The target is a PAS domain-containing protein from Larkinella, and the chain shown may be just one domain of it.

Target sequence: MHLNQSYAEYLQHTSISARPFPAASLEVFLLDQAQDRHHRREVETLQDFAEVFDWKLRRNYEKVLHDGYTLIVSNAAKSILWVSHQFLAMTGYSPNEVIGRTPRFLQGPDTDPARIRQLSNELALASQSQRITPICQQLINYRKGGIPYLCDLEIDPIWNHRGELTHYIAVEKEV

The site includes a helical stretch of the target that mixes charged residues (R41, E44, D48, E51) with T45 and the hydrophobic F49, V52 and F53. Nearby lie strand residues N75 and S79 to W82, a short helix bearing N96 and E97, and a loop from I99 to R101. The binder is a 63-residue miniprotein that meets this surface with two helices.

Starting binder: MDEEKKEKRRIIRQLLEQWMAVKEIRREAAKNSESPEERALIKKIGREFLRKLEKAMQELDEL

A model of the two together, with the target as the first chain:
Amino acid sequence: MHLNQSYAEYLQHTSISARPFPAASLEVFLLDQAQDRHHRREVETLQDFAEVFDWKLRRNYEKVLHDGYTLIVSNAAKSILWVSHQFLAMTGYSPNEVIGRTPRFLQGPDTDPARIRQLSNELALASQSQRITPICQQLINYRKGGIPYLCDLEIDPIWNHRGELTHYIAVEKEV
Amino acid sequence: MDEEKKEKRRIIRQLLEQWMAVKEIRREAAKNSESPEERALIKKIGREFLRKLEKAMQELDEL
Repeated sequence: MHLNQSYAEYLQHTSISARPFPAASLEVFLLDQAQDRHHRREVETLQDFAEVFDWKLRRNYEKVLHDGYTLIVSNAAKSILWVSHQFLAMTGYSPNEVIGRTPRFLQGPDTDPARIRQLSNELALASQSQRITPICQQLINYRKGGIPYLCDLEIDPIWNHRGELTHYIAVEKEV
Repeated sequence: MDEEKKEKRRIIRQLLEQWMAVKEIRREAAKNSESPEERALIKKIGREFLRKLEKAMQELDEL
């Protein structure tokens, strides 16, 4: 069975409807449930990436998400594949606006070009040297609308089980 | 060539949206006690979209 044929047949014979959660109240319980669902969905997404791309992970990204950091997954050419839900709150950009782009669009007049050069050099060296430790930097980034913020950035090189650098995971927070 | 990259980015966004839609279907199937075989098929379909996404991004990088 081909996956495309199975998918089309599944959609034709499935009547799965998504109902919005009732907004019965803003109780602490309901807010906690919504936050837990976001974390579980994002952990599932990272697990799917790890399985499909054969990642050899060395960091607990479930804890990173739970601790409130923003995750950005990019390929080896630094094109953005996925962002965690907190990315919109931090940057003002939706996932649709950023997927397939490099993060250069976040830079602006006060972003230090020497720090950008240092980051670029360390990323280039990481691919050559089998680096597994994070590349760390602080950058002034700009939200949608041009508002600057200071970003604390850790970039993890992600290697597959064949020893190939396939992706990067950026762990970020506004400071 | 900007138009070719723009079309590749559009395809990438479409594949990502399709994968996210399949993940929602998978989640609903788990809530509705669908068979283990049906849940596994949904998961397999979603992962195929991720593989297509990886290939499309590699093609964009080569432009």

All structures and binding outcomes here come from computation, and none has been measured. Each step changes binder residues in the parent, the best design so far, and is judged against it.

Step 1 is W19Y, in the first helix, where the tryptophan rests against the target's T45 and F49. The modelled interaction gets much stronger, and Y19 is carried forward. The tyrosine lies against the target's D48 and hydrogen-bonds to it, while binder K23 gains a hydrogen bond to the backbone of target R41. A hydroxyl on a slimmer ring probably suits this acidic spot better than the bulky indole.

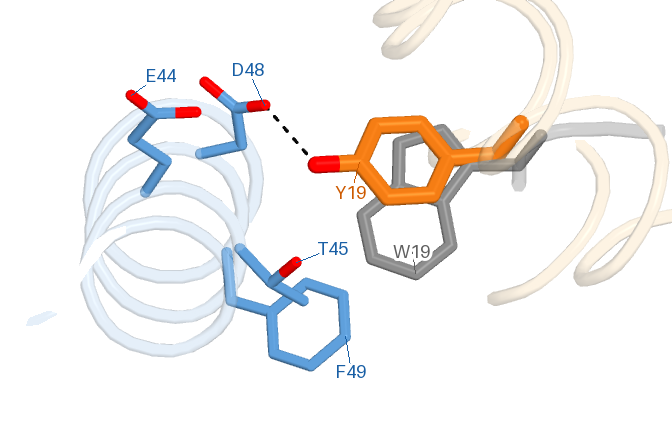
W19Y near target T45, D48 and F49, with the old side chain gray, the new one orange and target residues blue. Here and below, any dashes link polar atoms that lie close in one sampled model; the description keeps to bonds found in a majority of the models.

Step 2 combines Y19F+K23M+E24Q. In the parent, Y19 hydrogen-bonds to the target's D48, K23 does so to T45 and the R41 backbone, and E24 only grazes R41. Predicted affinity is far lower. F19 and M23 both settle against target D48 and V52, but neither side chain can donate a hydrogen bond, and binder R26 trades its salt bridge with D48 for one with E51. Nonpolar contact seems a poor substitute for the polar network, though the changes are not tested separately.

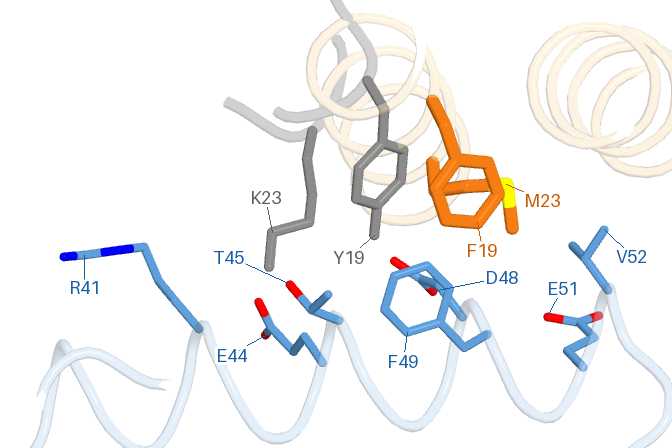
Y19F and K23M with target R41, T45, D48, F49 and V52.

Step 3, I12P, replaces a first-helix isoleucine that just brushes the target's I99. The calculation strongly disfavors it, and no reliable bound arrangement emerges. Proline lacks the backbone NH that a helix needs, so it may distort the binder, and the loss of the branched hydrophobic side chain may matter too.

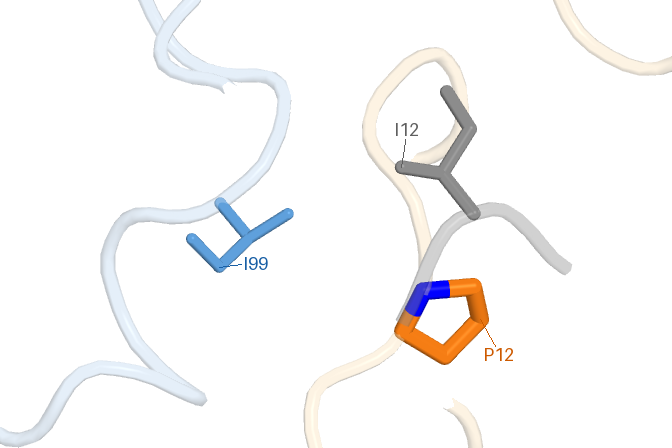
I12P beside target I99, with the variant laid onto the earlier design's pose.

Step 4 makes E24R+M57A+D61R. E24 is at the edge of the target's R41. In the second helix, M57 lies on target S79 and L81, and D61 hydrogen-bonds to N75 and S79 while touching A77. The variant is far inferior by the score and cannot be placed on the target with confidence. Shortening the methionine, reversing the aspartate's charge or bringing an arginine near R41 could each be responsible.

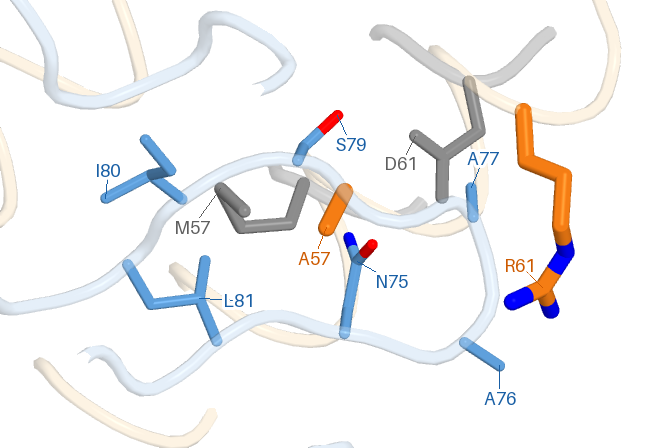
M57A and D61R with target N75, A77, S79 and L81.

In step 5, R47D+D61N, the binder's R47 starts out touching the target's V52 and forming a salt bridge with E51, while D61 bonds to N75 and S79. The pair is predicted to destabilize the complex severely. Again the binding mode is uncertain. An aspartate at 47 would face an acidic surface, and asparagine at 61 is a weaker hydrogen-bond acceptor than a carboxylate, so either may be at fault.

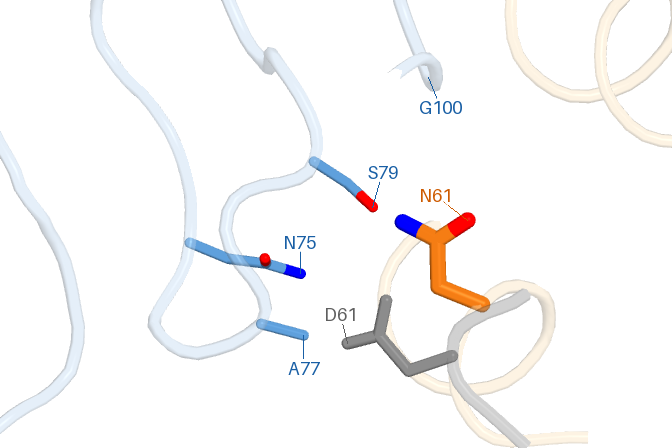
D61N near target N75, A77 and S79, with the variant laid onto the earlier design's pose.

Step 6 is R13E+E17K+R27Y, all in the first helix. R13 lies against the target's N96 and I99, E17 skims N96, and R27 touches R41 despite their shared positive charge. The modelled interaction gets much weaker. E13 hydrogen-bonds to N96 but leaves I99, K17 remains marginal, and Y27 still touches R41. Lost coverage of I99 may contribute, but these modest shifts do not clearly explain so large a drop.

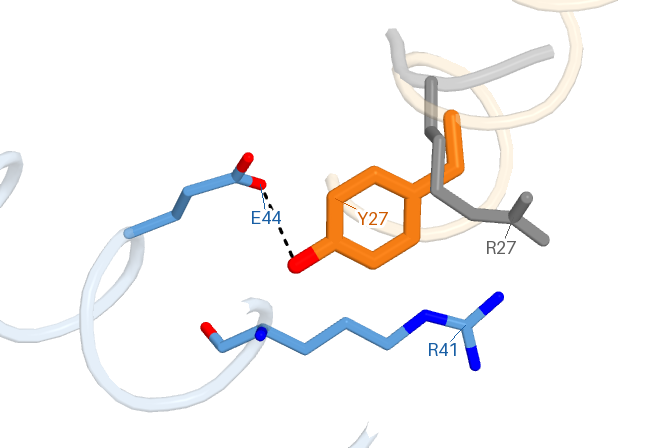
R27Y with target R41 and E44.

Step 7 pairs R13I+L53A, replacing the arginine on the target's N96 and I99 and a second-helix leucine on its L81. Predicted affinity is higher, and this variant becomes the parent. I13 keeps both of the arginine's partners, whereas A53 makes no consistent contact. Binder R9 moves its hydrogen bonding from the backbone of target G100 to that of N96, E97 and I99. A hydrophobic side chain plausibly fits I99 well, although the gain belongs to the pair.

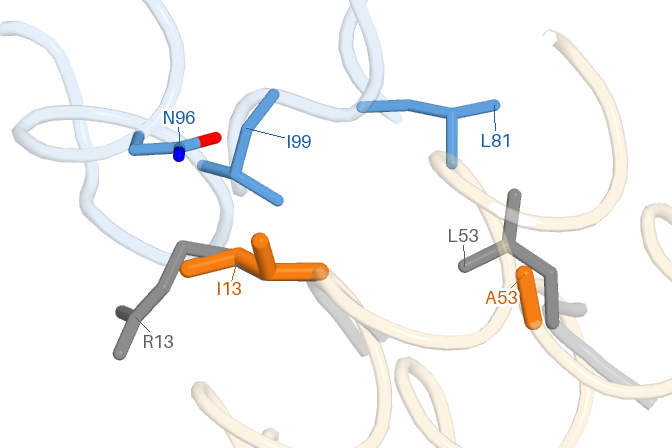
R13I and L53A with target L81, N96 and I99.

Step 8 brings M20Y+R47K+E54Q. M20 lightly touches the target's T45 and W82, R47 forms salt bridges with D48 and E51, and E54 leans on F53. The score is essentially unchanged, so the parent stays. Y20 remains peripheral, K47 keeps the E51 bridge but not the one to D48, and Q54 adds a hydrogen bond to target H167. These differences may be minor or may cancel.

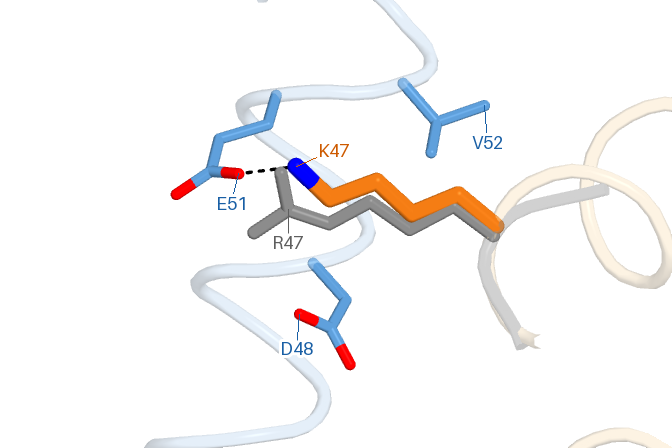
R47K with target D48, E51 and V52.

Step 9 tries I12Q on the isoleucine that brushes the target's I99. The result is far inferior by the score. No dependable pose is found. Glutamine is comfortable in helices, so proline's backbone problem is probably not the whole story at this position. The isoleucine may support the binder's own packing or shield nearby hydrophobic surface, since its slight target contact hardly explains the effect.

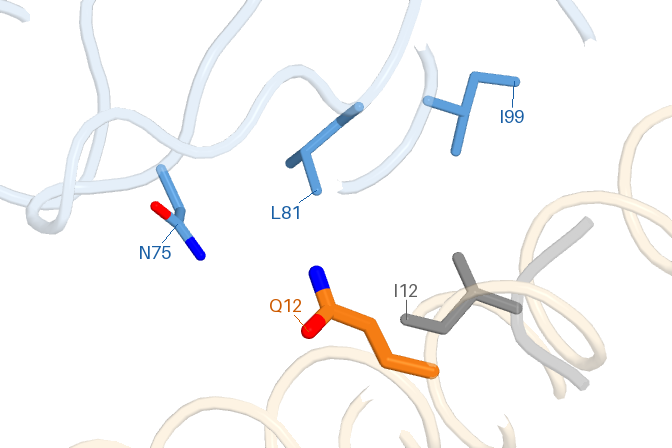
I12Q with target N75, L81 and I99.

Step 10 isolates R47K, at the arginine that pairs with the target's D48 and E51. Predicted affinity holds about level. Lysine preserves the E51 salt bridge and the contact with V52, which suggests that either long, positive side chain serves and that the bridge to D48 adds little.

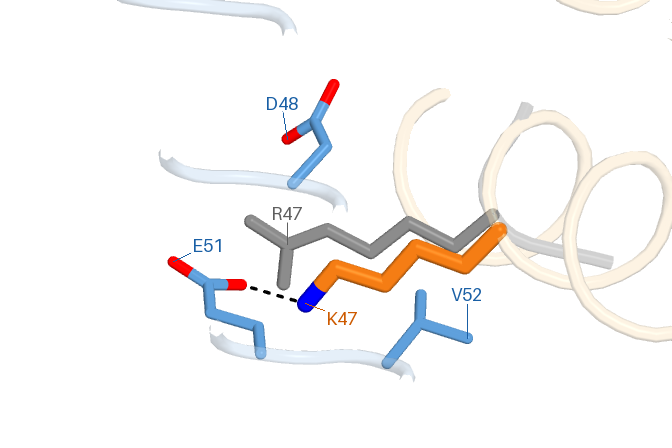
R47K beside target D48, E51 and V52.

Step 11 is M20F, where the methionine sits at the fringe of the target's T45 and W82. The calculation has no clear preference. The phenylalanine makes fuller contact with both residues, yet that extra packing appears to be worth little.

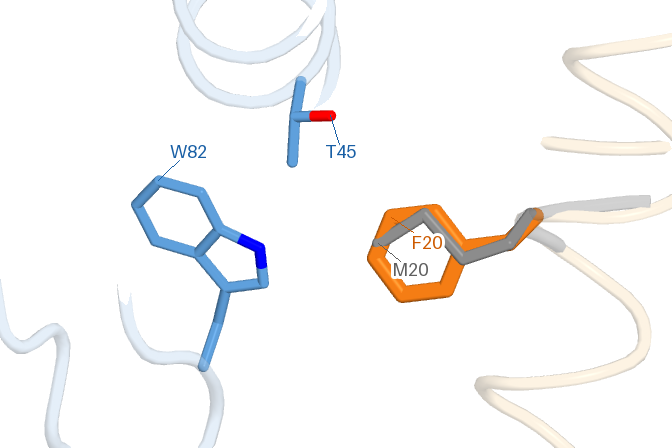
M20F with target T45 and W82.

Step 12 makes I13L+R27E. I13 covers the target's N96 and I99, and R27 sits close to R41 while forming a salt bridge with E44. This combination is strongly disfavored by the calculation. E27 bridges to R41 but now meets a like charge in E44, exchanging one repulsion for another. L13 keeps its partners, but binder L16 loses target I99, E17 loses its hydrogen bond to N96, and R9 loses the E97 backbone. The first helix may be seated less well, through either change.

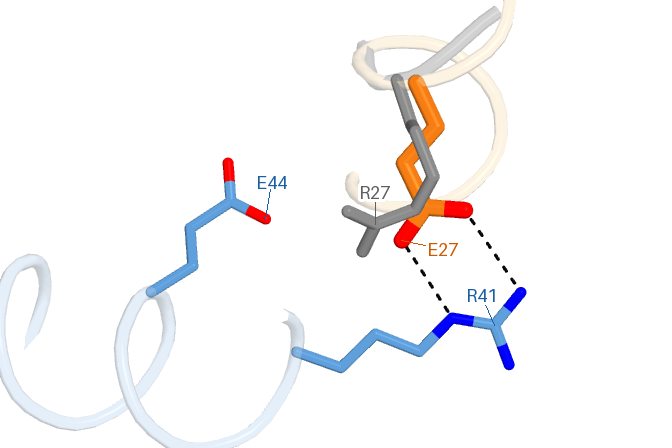
R27E with target R41 and E44.

Step 13, M20S, shortens the side chain that skims the target's T45 and W82. The modelled interaction is about as strong as before. Serine has no lasting contact with the target, and binder R47 loses its salt bridge to E51 without evident cost. With large and small residues performing alike, position 20 seems to contribute little.

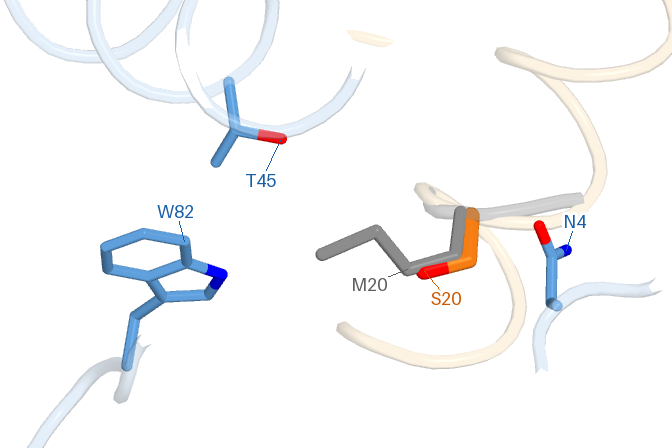
M20S with target N4, T45 and W82.

Step 14 takes E54Q alone, at the glutamate resting on the target's F53. It is neither superior nor inferior by the score to any clear degree. Q54 stays on F53, without the H167 hydrogen bond seen in step 8. The contact probably relies on the carbon chain that both residues share, with charge mattering little.

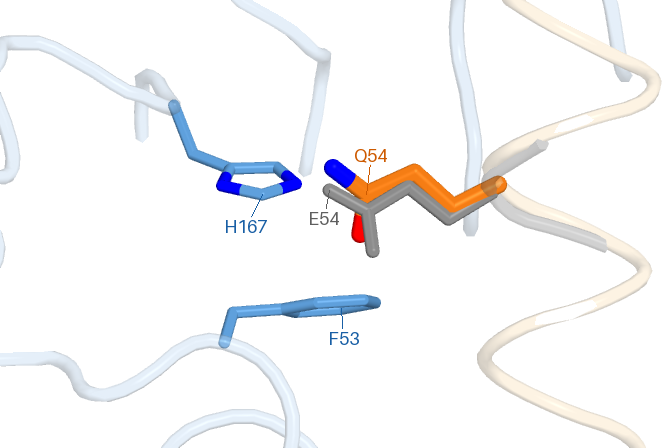
E54Q with target F53 and H167.

Step 15 is I13M, again over the target's N96 and I99. Predicted affinity scarcely moves. Methionine covers the same residues, and binder R9 returns to the G100 backbone, giving up its bonds to N96, E97 and I99. That R9 arrangement is therefore unlikely to explain the gain in step 7 by itself.

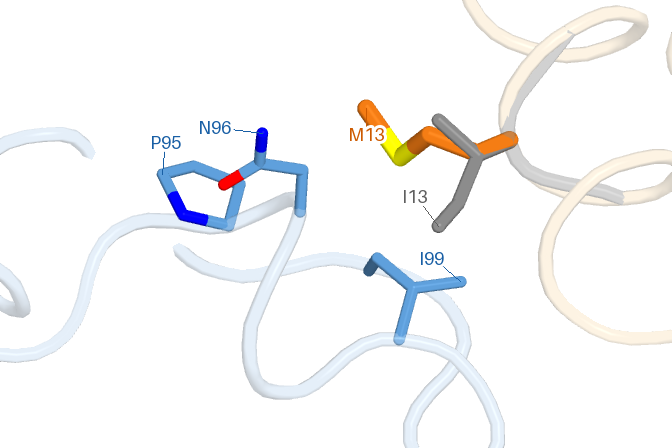
I13M with target P95, N96 and I99.

Step 16 introduces Q14G+L41A+G46I, at binder positions that have no persistent contact with the target. The set is predicted to stabilize the complex and becomes the parent. G14 and A41 remain out of contact, while I46 reaches from the second helix to the target's D48, and binder R47 lets go of E51. Replacing glycine could both steady that helix and add packing, but no variant separates this from the other changes.

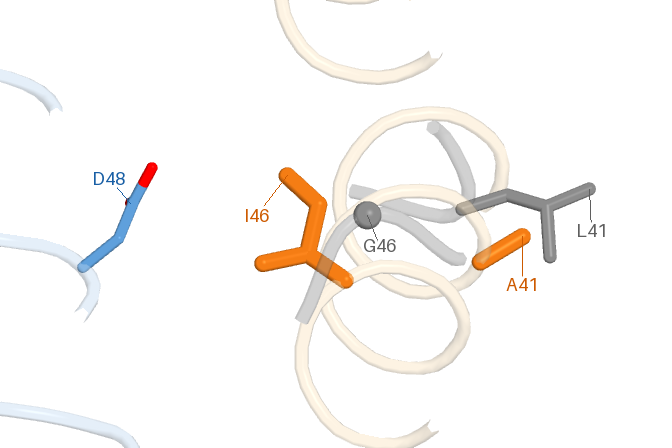
G46I and L41A, with target D48.

Step 17 is M20F+V22A+F49I. The binder's V22 and F49 make no regular contact with the target, and M20 only skims its T45 and W82. The score stays roughly where it was, and the parent is kept. A22 and I49 also stay clear, F20 touches only lightly this time, and binder Y19 picks up target T45. The interface seems largely indifferent to this set.

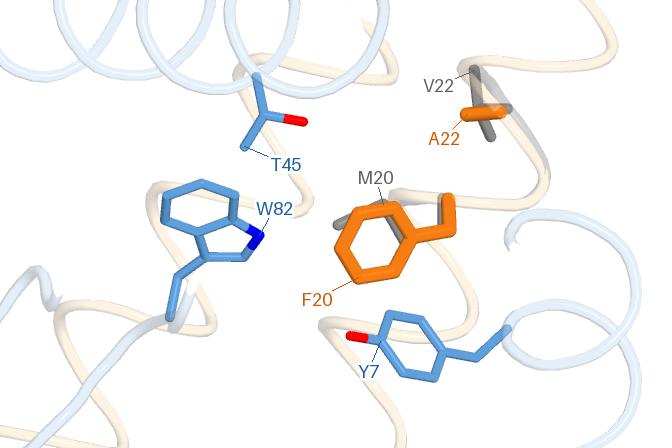
M20F and V22A with target Y7, T45 and W82, the old binder laid onto the new pose.

Step 18 combines I12Q+M20F+A40Q. I12 and M20 lightly touch the target, at I99 and at T45 and W82 respectively, while A40 has no regular partner there. Predicted affinity is much lower. The binder has no trustworthy placement. Earlier single changes make I12Q the leading suspect and M20F an unlikely one, though A40Q is untested alone.

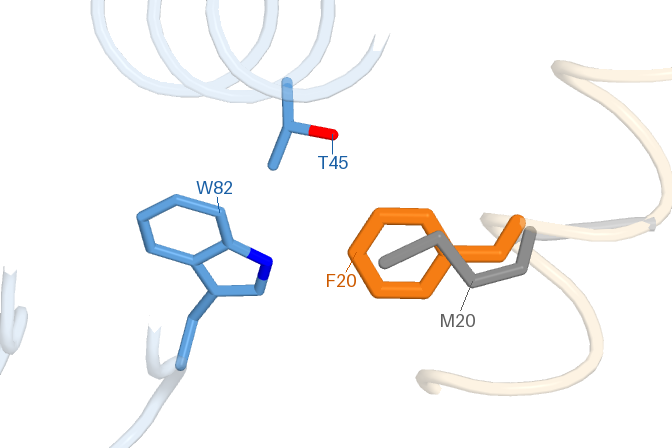
M20F with target T45 and W82, the variant laid onto the earlier design's pose.

Step 19 applies I12Q alone to the current parent, whose isoleucine still just reaches the target's I99. The change is predicted to destabilize the complex greatly. The pose is again unresolved, so I12Q is sufficient for a loss like that of step 18, and the changes from step 16 do not compensate for it.

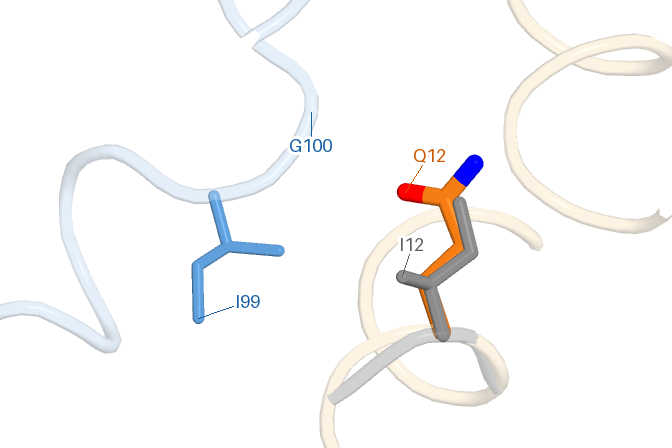
I12Q near target I99 and G100, with the variant laid onto the earlier design's pose.

The best design overall comes from step 16 and carries R13I+Q14G+W19Y+L41A+G46I+L53A. It is far superior to the start by the score, and its interface is predicted with confidence.

Final binder: MDEEKKEKRRIIIGLLEQYMAVKEIRREAAKNSESPEERAAIKKIIREFLRKAEKAMQELDEL

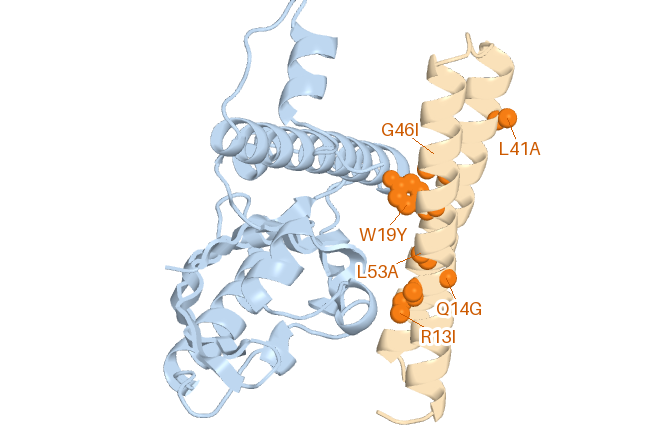
The whole final complex, with the target pale blue, the binder pale orange and side chains that differ from the start as orange spheres.

The predictions favor a binder that meets the target's charged helix with matching polar groups. The clearest preference is tyrosine at binder position 19, hydrogen-bonded to target D48. Around it, K23 bonds to target T45 and the R41 backbone, and R26, R27 and K43 form salt bridges with D48, E44 and E51 respectively. Binder I46 and L50 supply packing on this helix, and position 47 accepts arginine or lysine.

Across the rest of the site, the favored designs cover target I99 with isoleucine or methionine at 13 and with L16, while R9 bonds to the nearby target backbone. They keep M57 on target S79 and L81, and D61 bonded to N75 and S79, although those two binder residues were changed only in combinations. Position 20 tolerates varied side chains, and 54 takes glutamate or glutamine.

The calculations argue most directly against replacing I12 with proline or glutamine, despite its small contact with the target. They also disfavor combinations that strip the hydrogen-bond donors from 19 and 23, replace R27 or D61, or put an acid at 47.